Side-chain changes in a nanobody against an archaeal transcriptional regulator

The target is a winged helix-turn-helix transcriptional regulator from Archaea.

Target sequence: MKNELLILKALADETRLKIVELLIEGEKCVCEIFPYIKRTQSTISLQLEVLKKAGILDSKKQGRKVYYFISNNKIYSILELLGIKTDKKNKNNGNNKDYKNKTYKK

Starting nanobody, numbered sequentially along the chain: QVQLAESGGGLVQAGGSLRLSCAASGRSLSEISSGWFRQAPGKERDFVAGILKRYGKTYYADSVKGRFTITRDNYKNTLYLQMDSLKPEDTAVYYCKGNVRPEGSYPAYAVWGQGTLVTVSS

Backbone model:
Amino acid sequence: MKNELLILKALADETRLKIVELLIEGEKCVCEIFPYIKRTQSTISLQLEVLKKAGILDSKKQGRKVYYFISNNKIYSILELLGIKTDKKNKNNGNNKDYKNKTYKK
Amino acid sequence: QVQLAESGGGLVQAGGSLRLSCAASGRSLSEISSGWFRQAPGKERDFVAGILKRYGKTYYADSVKGRFTITRDNYKNTLYLQMDSLKPEDTAVYYCKGNVRPEGSYPAYAVWGQGTLVTVSS
């Protein structure tokens, strides 16, 4: 199965799309996602895993919390084409630009 | 380099009110999403309230909904948390958080303030 189909299938869900929209503005823990989305924490955790397996999100640990973030720059372009505004500026290249953001998350 | 500084904490009796401030420097709060977290003794840091850059939408933890109000003043570059009908269980160190994106970079990273202590006596 092609990566493009995995992405499309993962985004074809109301809850998962809302999660991705929320994460446009940066990394968030489940504790931040839950009050925005009217679903149980266990359901949201399952949807986050679906999005992670599709290569849309990745996660990192900070203390005892897991933070999720959009890890695929194509997602921002897809959302824009669907009429969902992203941040002001599109990225130049889209990856971790300088690798300096990989060093610390405190 | 974004810096966040909280102020306005203190001792207040149950039922009282308090307003916290978070002064931002290095970037405008209009360019980032931001919010408040709190950490009670012996507990993990928990979400209290957030405000999205996009649309300015606010959202709250269930435990504070209807009692706390988050606002943003873009001219003063300051985030506020108005806390009304305070309860002893609101006692915690309150932290300001911003999600900052270096230009052209993904993902945005989190910046935290130093915290301000709120103590609610019964």

All structures and outcomes here come from computer prediction, and none has been measured.

Design 1 is R54L/Y59V/R101T. In the starting binder, Arg54 of CDR2 hydrogen-bonds to target Glu21 and Glu25, and Tyr59 rests against target Tyr36. Arg101 of CDR3 bonds to the target's Ile24 backbone and forms a salt bridge with its Asp87. True or false: is the variant predicted to bind less tightly than the start?

Result: True, and the start remains the running best. The pose shifts, with Leu54 lying against target Lys85 and Asp87, Val59 against target Pro35 and Tyr36, and Thr101 finding no steady partner. Removing arginines near acidic target residues may be the cost, though the changes cannot be separated.

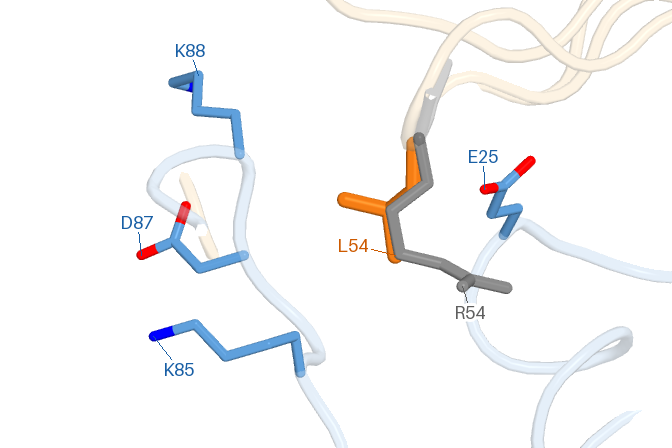
R54L near target Glu25, Lys85 and Asp87, with the old binder laid onto the new pose, the old side chain gray, the new one orange and target residues blue. Here and below, any dashes link polar atoms that lie close in one sampled model; the discussion ignores those that don't recur across predictions.

Design 2 differs from the running best only by Y106V, replacing a CDR3 tyrosine that has no lasting target contact. How would its predicted affinity compare?

Result: Predicted affinity is comparable, and the change is not kept. The pose shifts, but Val106 only grazes target Asn73 and Tyr76, so probably little is gained or lost.

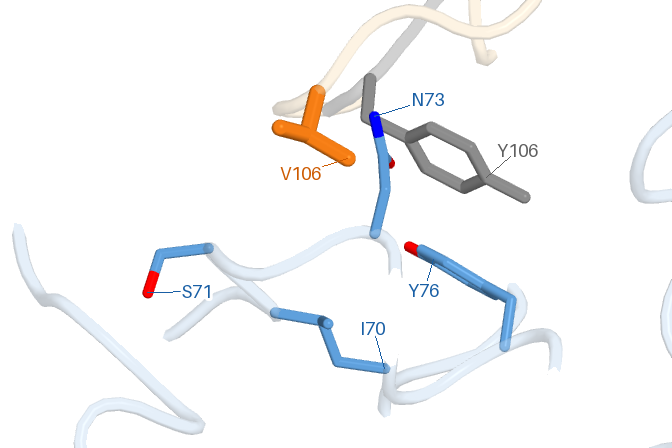
Y106V near target Asn73 and Tyr76, with the old binder laid onto the new pose.

Design 3 alters CDR2, where Tyr55 brushes target Lys85 and Tyr59 leans on target Tyr36. After Y55E/Y59W, is the binder expected to bind more or less avidly?

Result: More avidly, by prediction, and this becomes the running best. Glu55 makes no steady contact, whereas Trp59 lies against target Leu22, Lys28, Pro35 and Tyr36 and hydrogen-bonds to the target's Glu32 backbone. Tryptophan's broad ring and NH donor plausibly explain the gain, although neither change is tested alone.

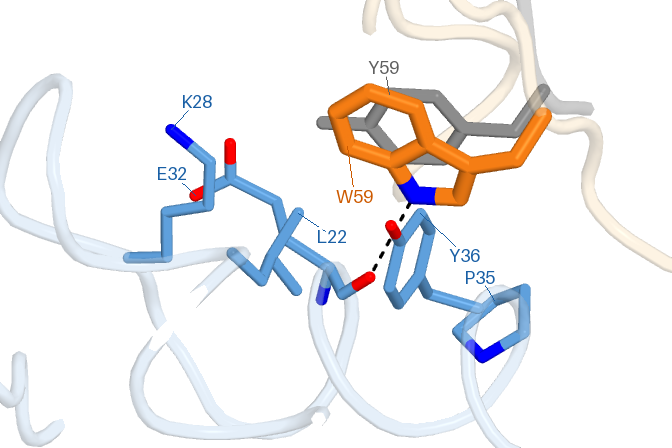
Y59W among target Leu22, Lys28, Glu32, Pro35 and Tyr36.

Design 4, W59F/S105R, replaces that tryptophan along with CDR3's Ser105, which has no steady partner. In which direction does predicted affinity move?

Result: Sharply downward in the prediction, and the changes are dropped. No reliable pose emerges, so new contacts cannot be read. Phenylalanine is smaller than tryptophan and lacks its donor, but Arg105 could also be responsible.

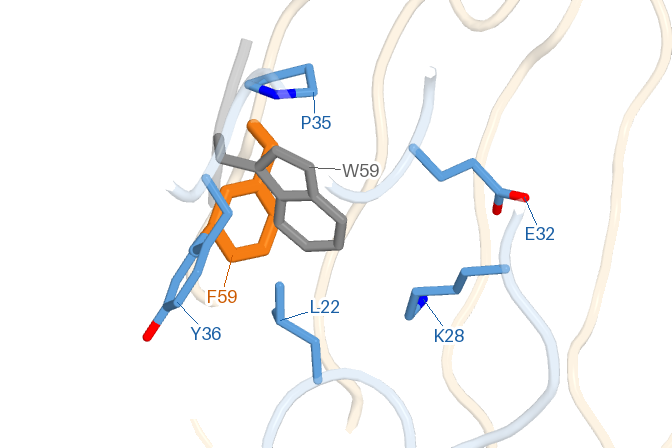
W59F among target Leu22, Lys28, Glu32, Pro35 and Tyr36.

Design 5 is L52G/G104T/P107I. Binder Leu52 rests on target Glu25, Gly104 skims target Lys89, and Pro107 sits against Phe69 on a target strand. Do the predictions make this design a priority?

Result: No, computed binding falls steeply, and the binder cannot be placed with confidence. Losing the leucine side chain could matter, as could altering the glycine and proline that help shape CDR3.

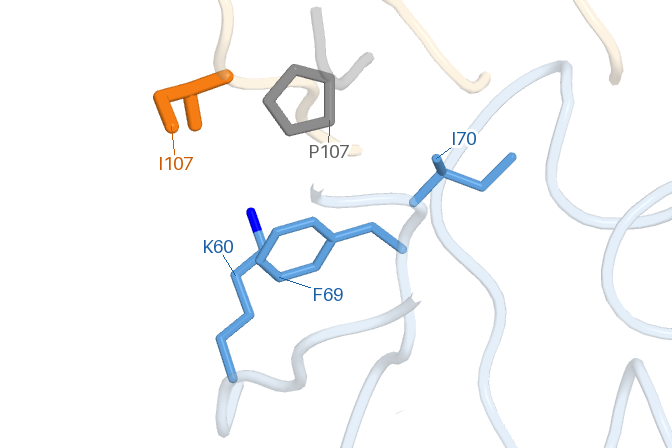
P107I near target Lys60, Phe69 and Ile70, with the variant laid onto the earlier pose.

Design 6 is R54E/R101N/G104Q. In the running best, Arg54 hydrogen-bonds to target Glu25 and Lys85, Arg101 engages target Ile24 and Asp87, and Gly104 just reaches target Lys89. What do the changes do to predicted affinity?

Result: They lower it greatly, and the modelled pose is uncertain. Removing both positive charges and adding a negative one probably suits the target's Glu25 and Asp87 poorly.

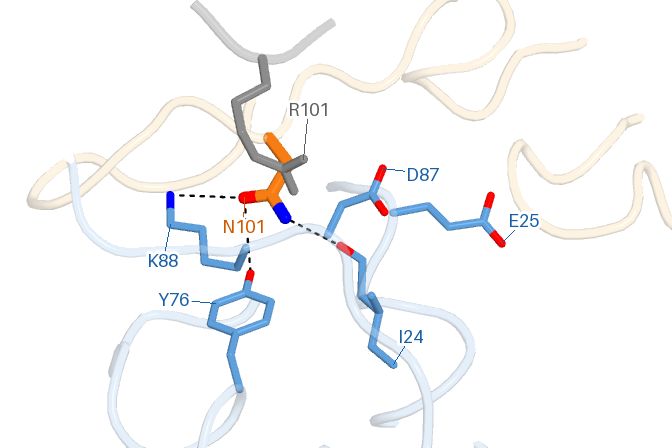
R101N near target Ile24, Glu25 and Asp87.

Design 7, R54K/R101D, replaces the same binder arginines beside target Glu25 and Asp87. True or false: is it expected to bind less tightly than the running best?

Result: True, predicted binding is far weaker, with no dependable pose. Asp101 may be repelled by target Asp87. Lys54 keeps its charge but lacks arginine's spread of hydrogen-bond donors, so it may contribute too.

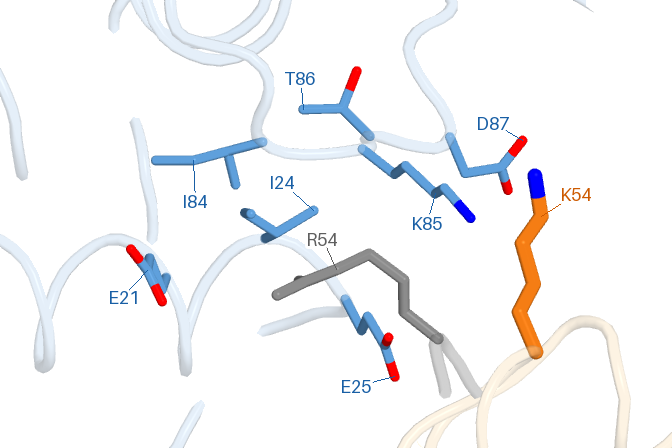
R54K near target Glu21, Glu25 and Asp87, with the variant laid onto the earlier pose.

Design 8 is R54Y/Y106I/A108S. Binder Arg54 meets target Glu25 and Lys85, and Ala108 lightly touches target Glu25 to Glu27. In this running best, Tyr106 lies on target Tyr76 and bonds to the backbone of target Lys88 and Lys89. How would the variant's predicted affinity compare?

Result: It is computed to be much lower, and the binder has no convincing placement. Lost hydrogen bonds from Arg54 and Tyr106 are a possible cause.

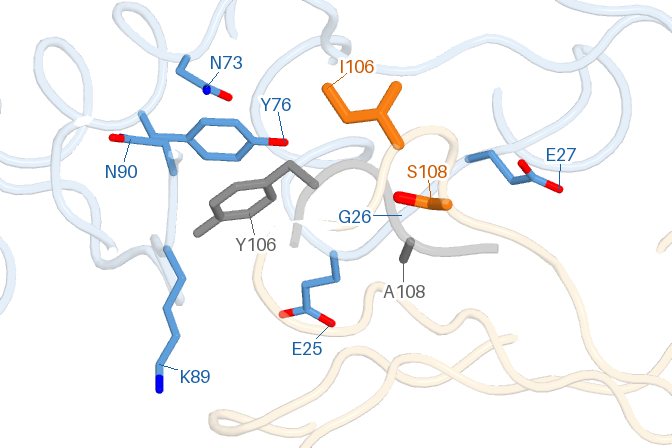
Y106I/A108S near target Glu25, Glu27, Tyr76 and Lys89, with the variant laid onto the earlier pose.

Design 9 applies Y106V alone to the running best from design 3, where Tyr106 touches target Tyr76, Lys88 and Lys89. Is binding expected to be more or less avid?

Result: Far less avid, the prediction suggests, with no trustworthy pose. A change that was neutral in the starting binder now removes an engaged tyrosine, which may explain the difference.

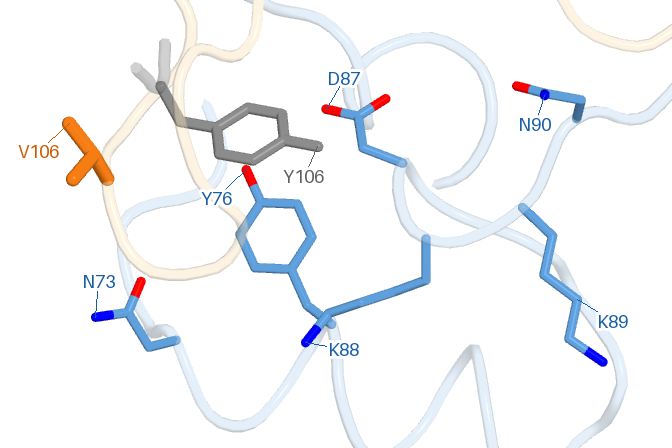
Y106V near target Tyr76, Lys88 and Lys89.

Design 10 is W59Y/N99H/P107A. Binder Trp59 spans the patch around target Pro35 and Tyr36, Asn99 rests on target Gly26, and Pro107 on target Phe69. Which way does predicted affinity shift?

Result: Downward in the model, so design 3 stays the running best. His99 adds contacts with target Glu25 and Glu27, but binder Lys97 loses its bond to the latter. Tyr59 reaches only target Tyr36, and Ala107 has no steady contact. These losses probably outweigh the additions.

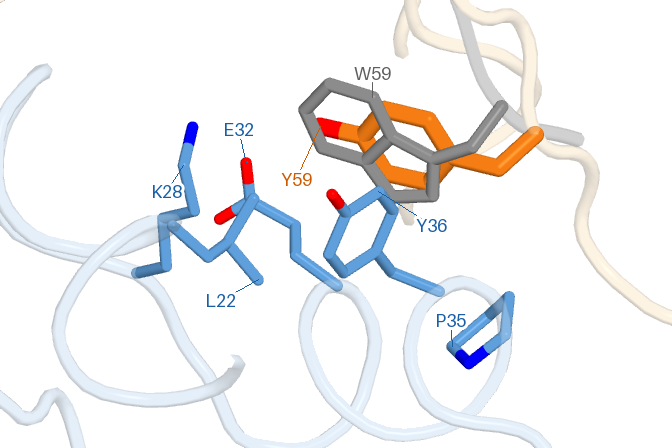
W59Y among target Leu22, Lys28, Glu32, Pro35 and Tyr36.

Design 11 is E55Y/Y106V/P107A. Binder Glu55 has no steady partner, Tyr106 meets target Tyr76, Lys88 and Lys89, and Pro107 meets target Phe69. On predicted binding, does it deserve priority?

Result: Yes, predicted binding rises greatly, and this becomes the running best, with position 55 back to tyrosine. Val106 settles along target Ile70, Ser71, Asn72 and Asn73, and its backbone bonds to target Tyr76. Ala107 retains the contact with target Phe69, Leu52 gains target Leu22 and Tyr36, and Tyr55 stays unengaged. Since Y106V alone hurt the same parent, its companions matter. Removing proline may let the loop seat the valine, and removing Glu55's charge may also help.

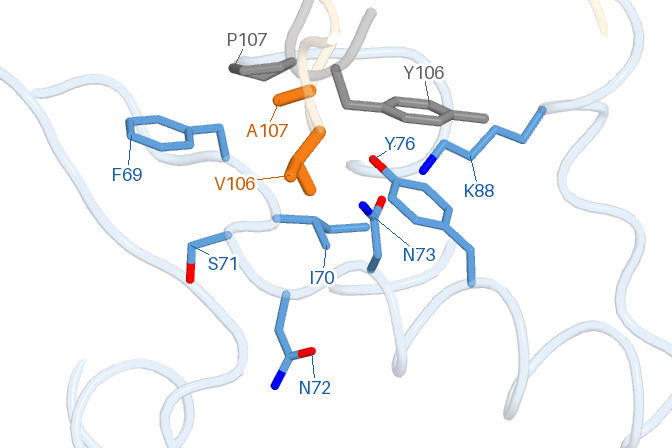
Y106V/P107A beside target Phe69 to Asn73 and Tyr76.

Design 12 is W59L/N99P/E103T. Binder Trp59 still covers its patch around target Tyr36, Asn99 bonds to the target's Glu25 backbone and touches its Gly26, and Glu103 has no steady contact. What happens to predicted affinity?

Result: It drops heavily, and no pose is modelled reliably. Leucine cannot supply tryptophan's ring or side-chain hydrogen bond, while proline removes asparagine's donors and constrains the backbone. Either could disrupt the interface.

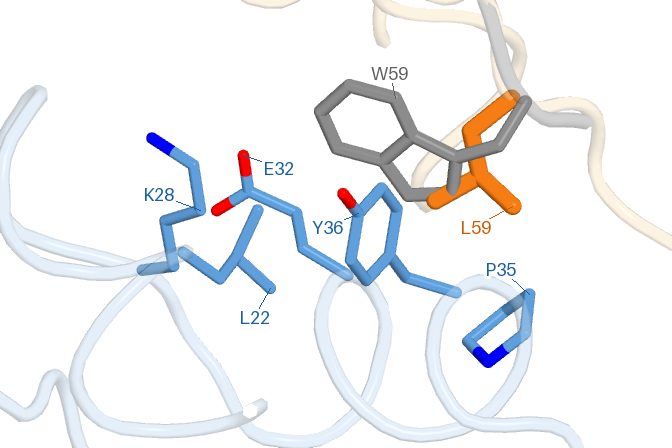
W59L near target Leu22, Glu32, Pro35 and Tyr36, with the variant laid onto the earlier pose.

Design 13 is R54S/S105D. Binder Arg54 now bonds to the target's Glu21 backbone and forms a salt bridge with its Glu25, while Ser105 has no lasting contact. True or false: is the variant predicted to bind less tightly?

Result: True, modelled binding weakens, and neither change is kept. Ser54 hydrogen-bonds to target Glu25 but cannot form a salt bridge, Asp105 finds no partner, and Leu52 loses touch with target Leu22. The lost charge pairing is a likely contributor.

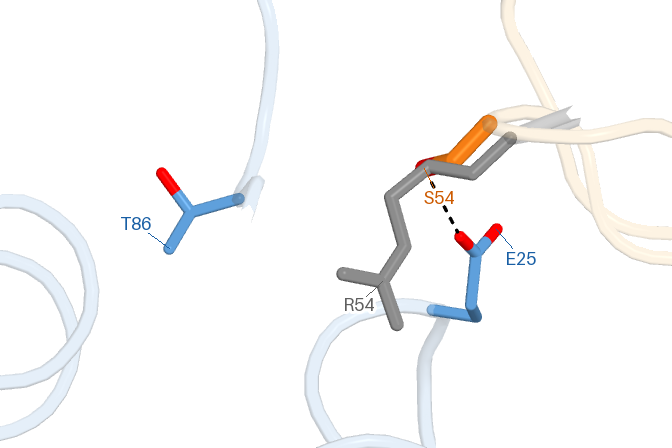
R54S near target Glu25 and Thr86, with the old binder laid onto the new pose.

Design 14 differs from the running best only by R54I, removing the same arginine from target Glu21 and Glu25. How would its predicted affinity compare?

Result: Predicted affinity is much lower, so Arg54 stays. Ile54 keeps a backbone hydrogen bond to target Glu25 and lies against target Lys85, Thr86 and Asp87, but the salt bridge and the bond to target Glu21 disappear. This isolated change suggests that hydrophobic contact is a poor substitute for arginine on such a polar surface.

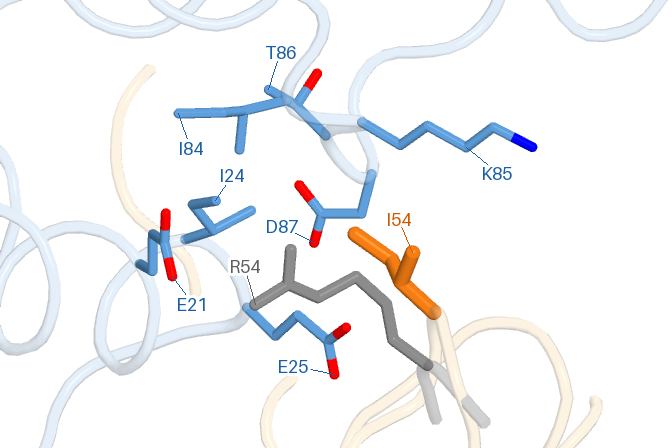
R54I near target Glu21, Glu25 and Lys85 to Asp87.

Design 15 changes CDR1, where Ser33 touches target Glu25 and bonds to its backbone. After S33Y, is binding expected to be more or less avid?

Result: More avid, according to the prediction, and this becomes the running best. Tyr33 lies against target Glu25 and Lys28 and hydrogen-bonds to target Glu32. The longer side chain apparently carries its hydroxyl to a partner that serine cannot reach.

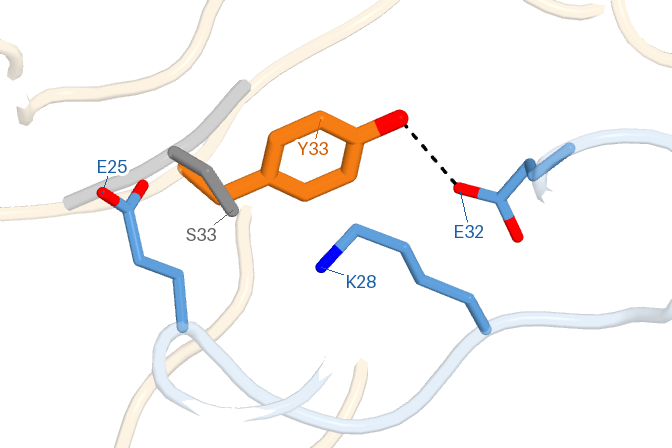
S33Y with target Glu25, Lys28 and Glu32.

Design 16 is S105Y/A107G/Y109S. Binder Ser105 is unengaged, Ala107 touches target Phe69, and Tyr109 rests on target Glu27, Lys60 and Phe69. In which direction does predicted affinity go?

Result: Computed affinity goes down, and the changes are discarded. Tyr105 and Ser109 make only glancing contacts, Gly107 has no steady one, and Val106 leaves target Ile70 to Asn72. Smaller side chains near target Phe69 probably loosen this stretch of CDR3.

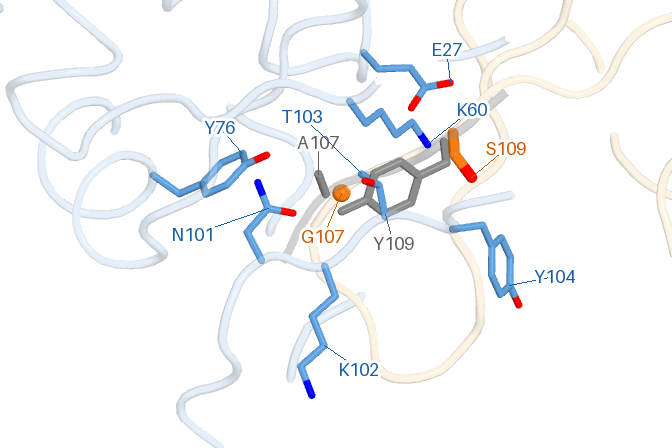
A107G/Y109S near target Glu27, Lys60 and Tyr104.

The best design overall is design 15, which differs from the start by S33Y/Y59W/Y106V/P107A. It is predicted to bind far better than the start, with a confidently modelled interface.

Final sequence: QVQLAESGGGLVQAGGSLRLSCAASGRSLSEIYSGWFRQAPGKERDFVAGILKRYGKTWYADSVKGRFTITRDNYKNTLYLQMDSLKPEDTAVYYCKGNVRPEGSVAAYAVWGQGTLVTVSS

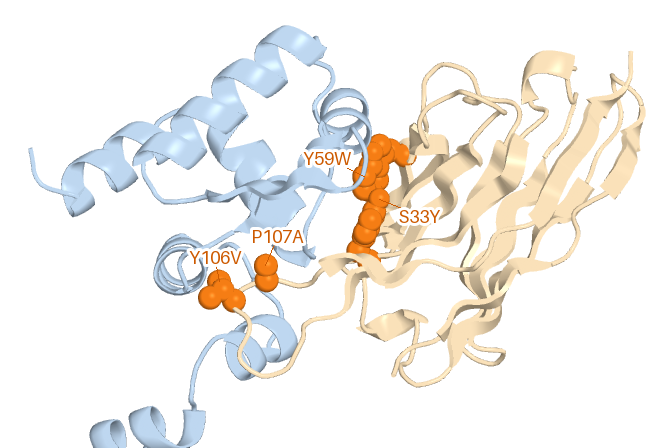
The whole final complex, with the target pale blue, the binder pale orange and side chains that differ from the start as orange spheres.

Against this target, the predictions favor aromatic side chains that can also donate a hydrogen bond near target Glu32: tyrosine at binder position 33, and tryptophan at 59 against target Leu22, Lys28, Pro35 and Tyr36. They favor arginine at binder position 54, facing target Glu21 and Glu25. In CDR3 they favor compact Val106 and Ala107 together, on a binder carrying Tyr55, with Tyr109 retained against target Phe69. Binder Phe37, Phe47, Lys53 and Lys97 also carry modelled contacts, although no design tests them.

The predictions argue most directly against isoleucine at binder position 54 and against removing an engaged Tyr106 on its own. Every design that replaces binder Arg54, Trp59, Leu52, Asn99, Arg101 or Tyr109 also fares worse, so these are best kept, though that evidence mostly comes from combined changes.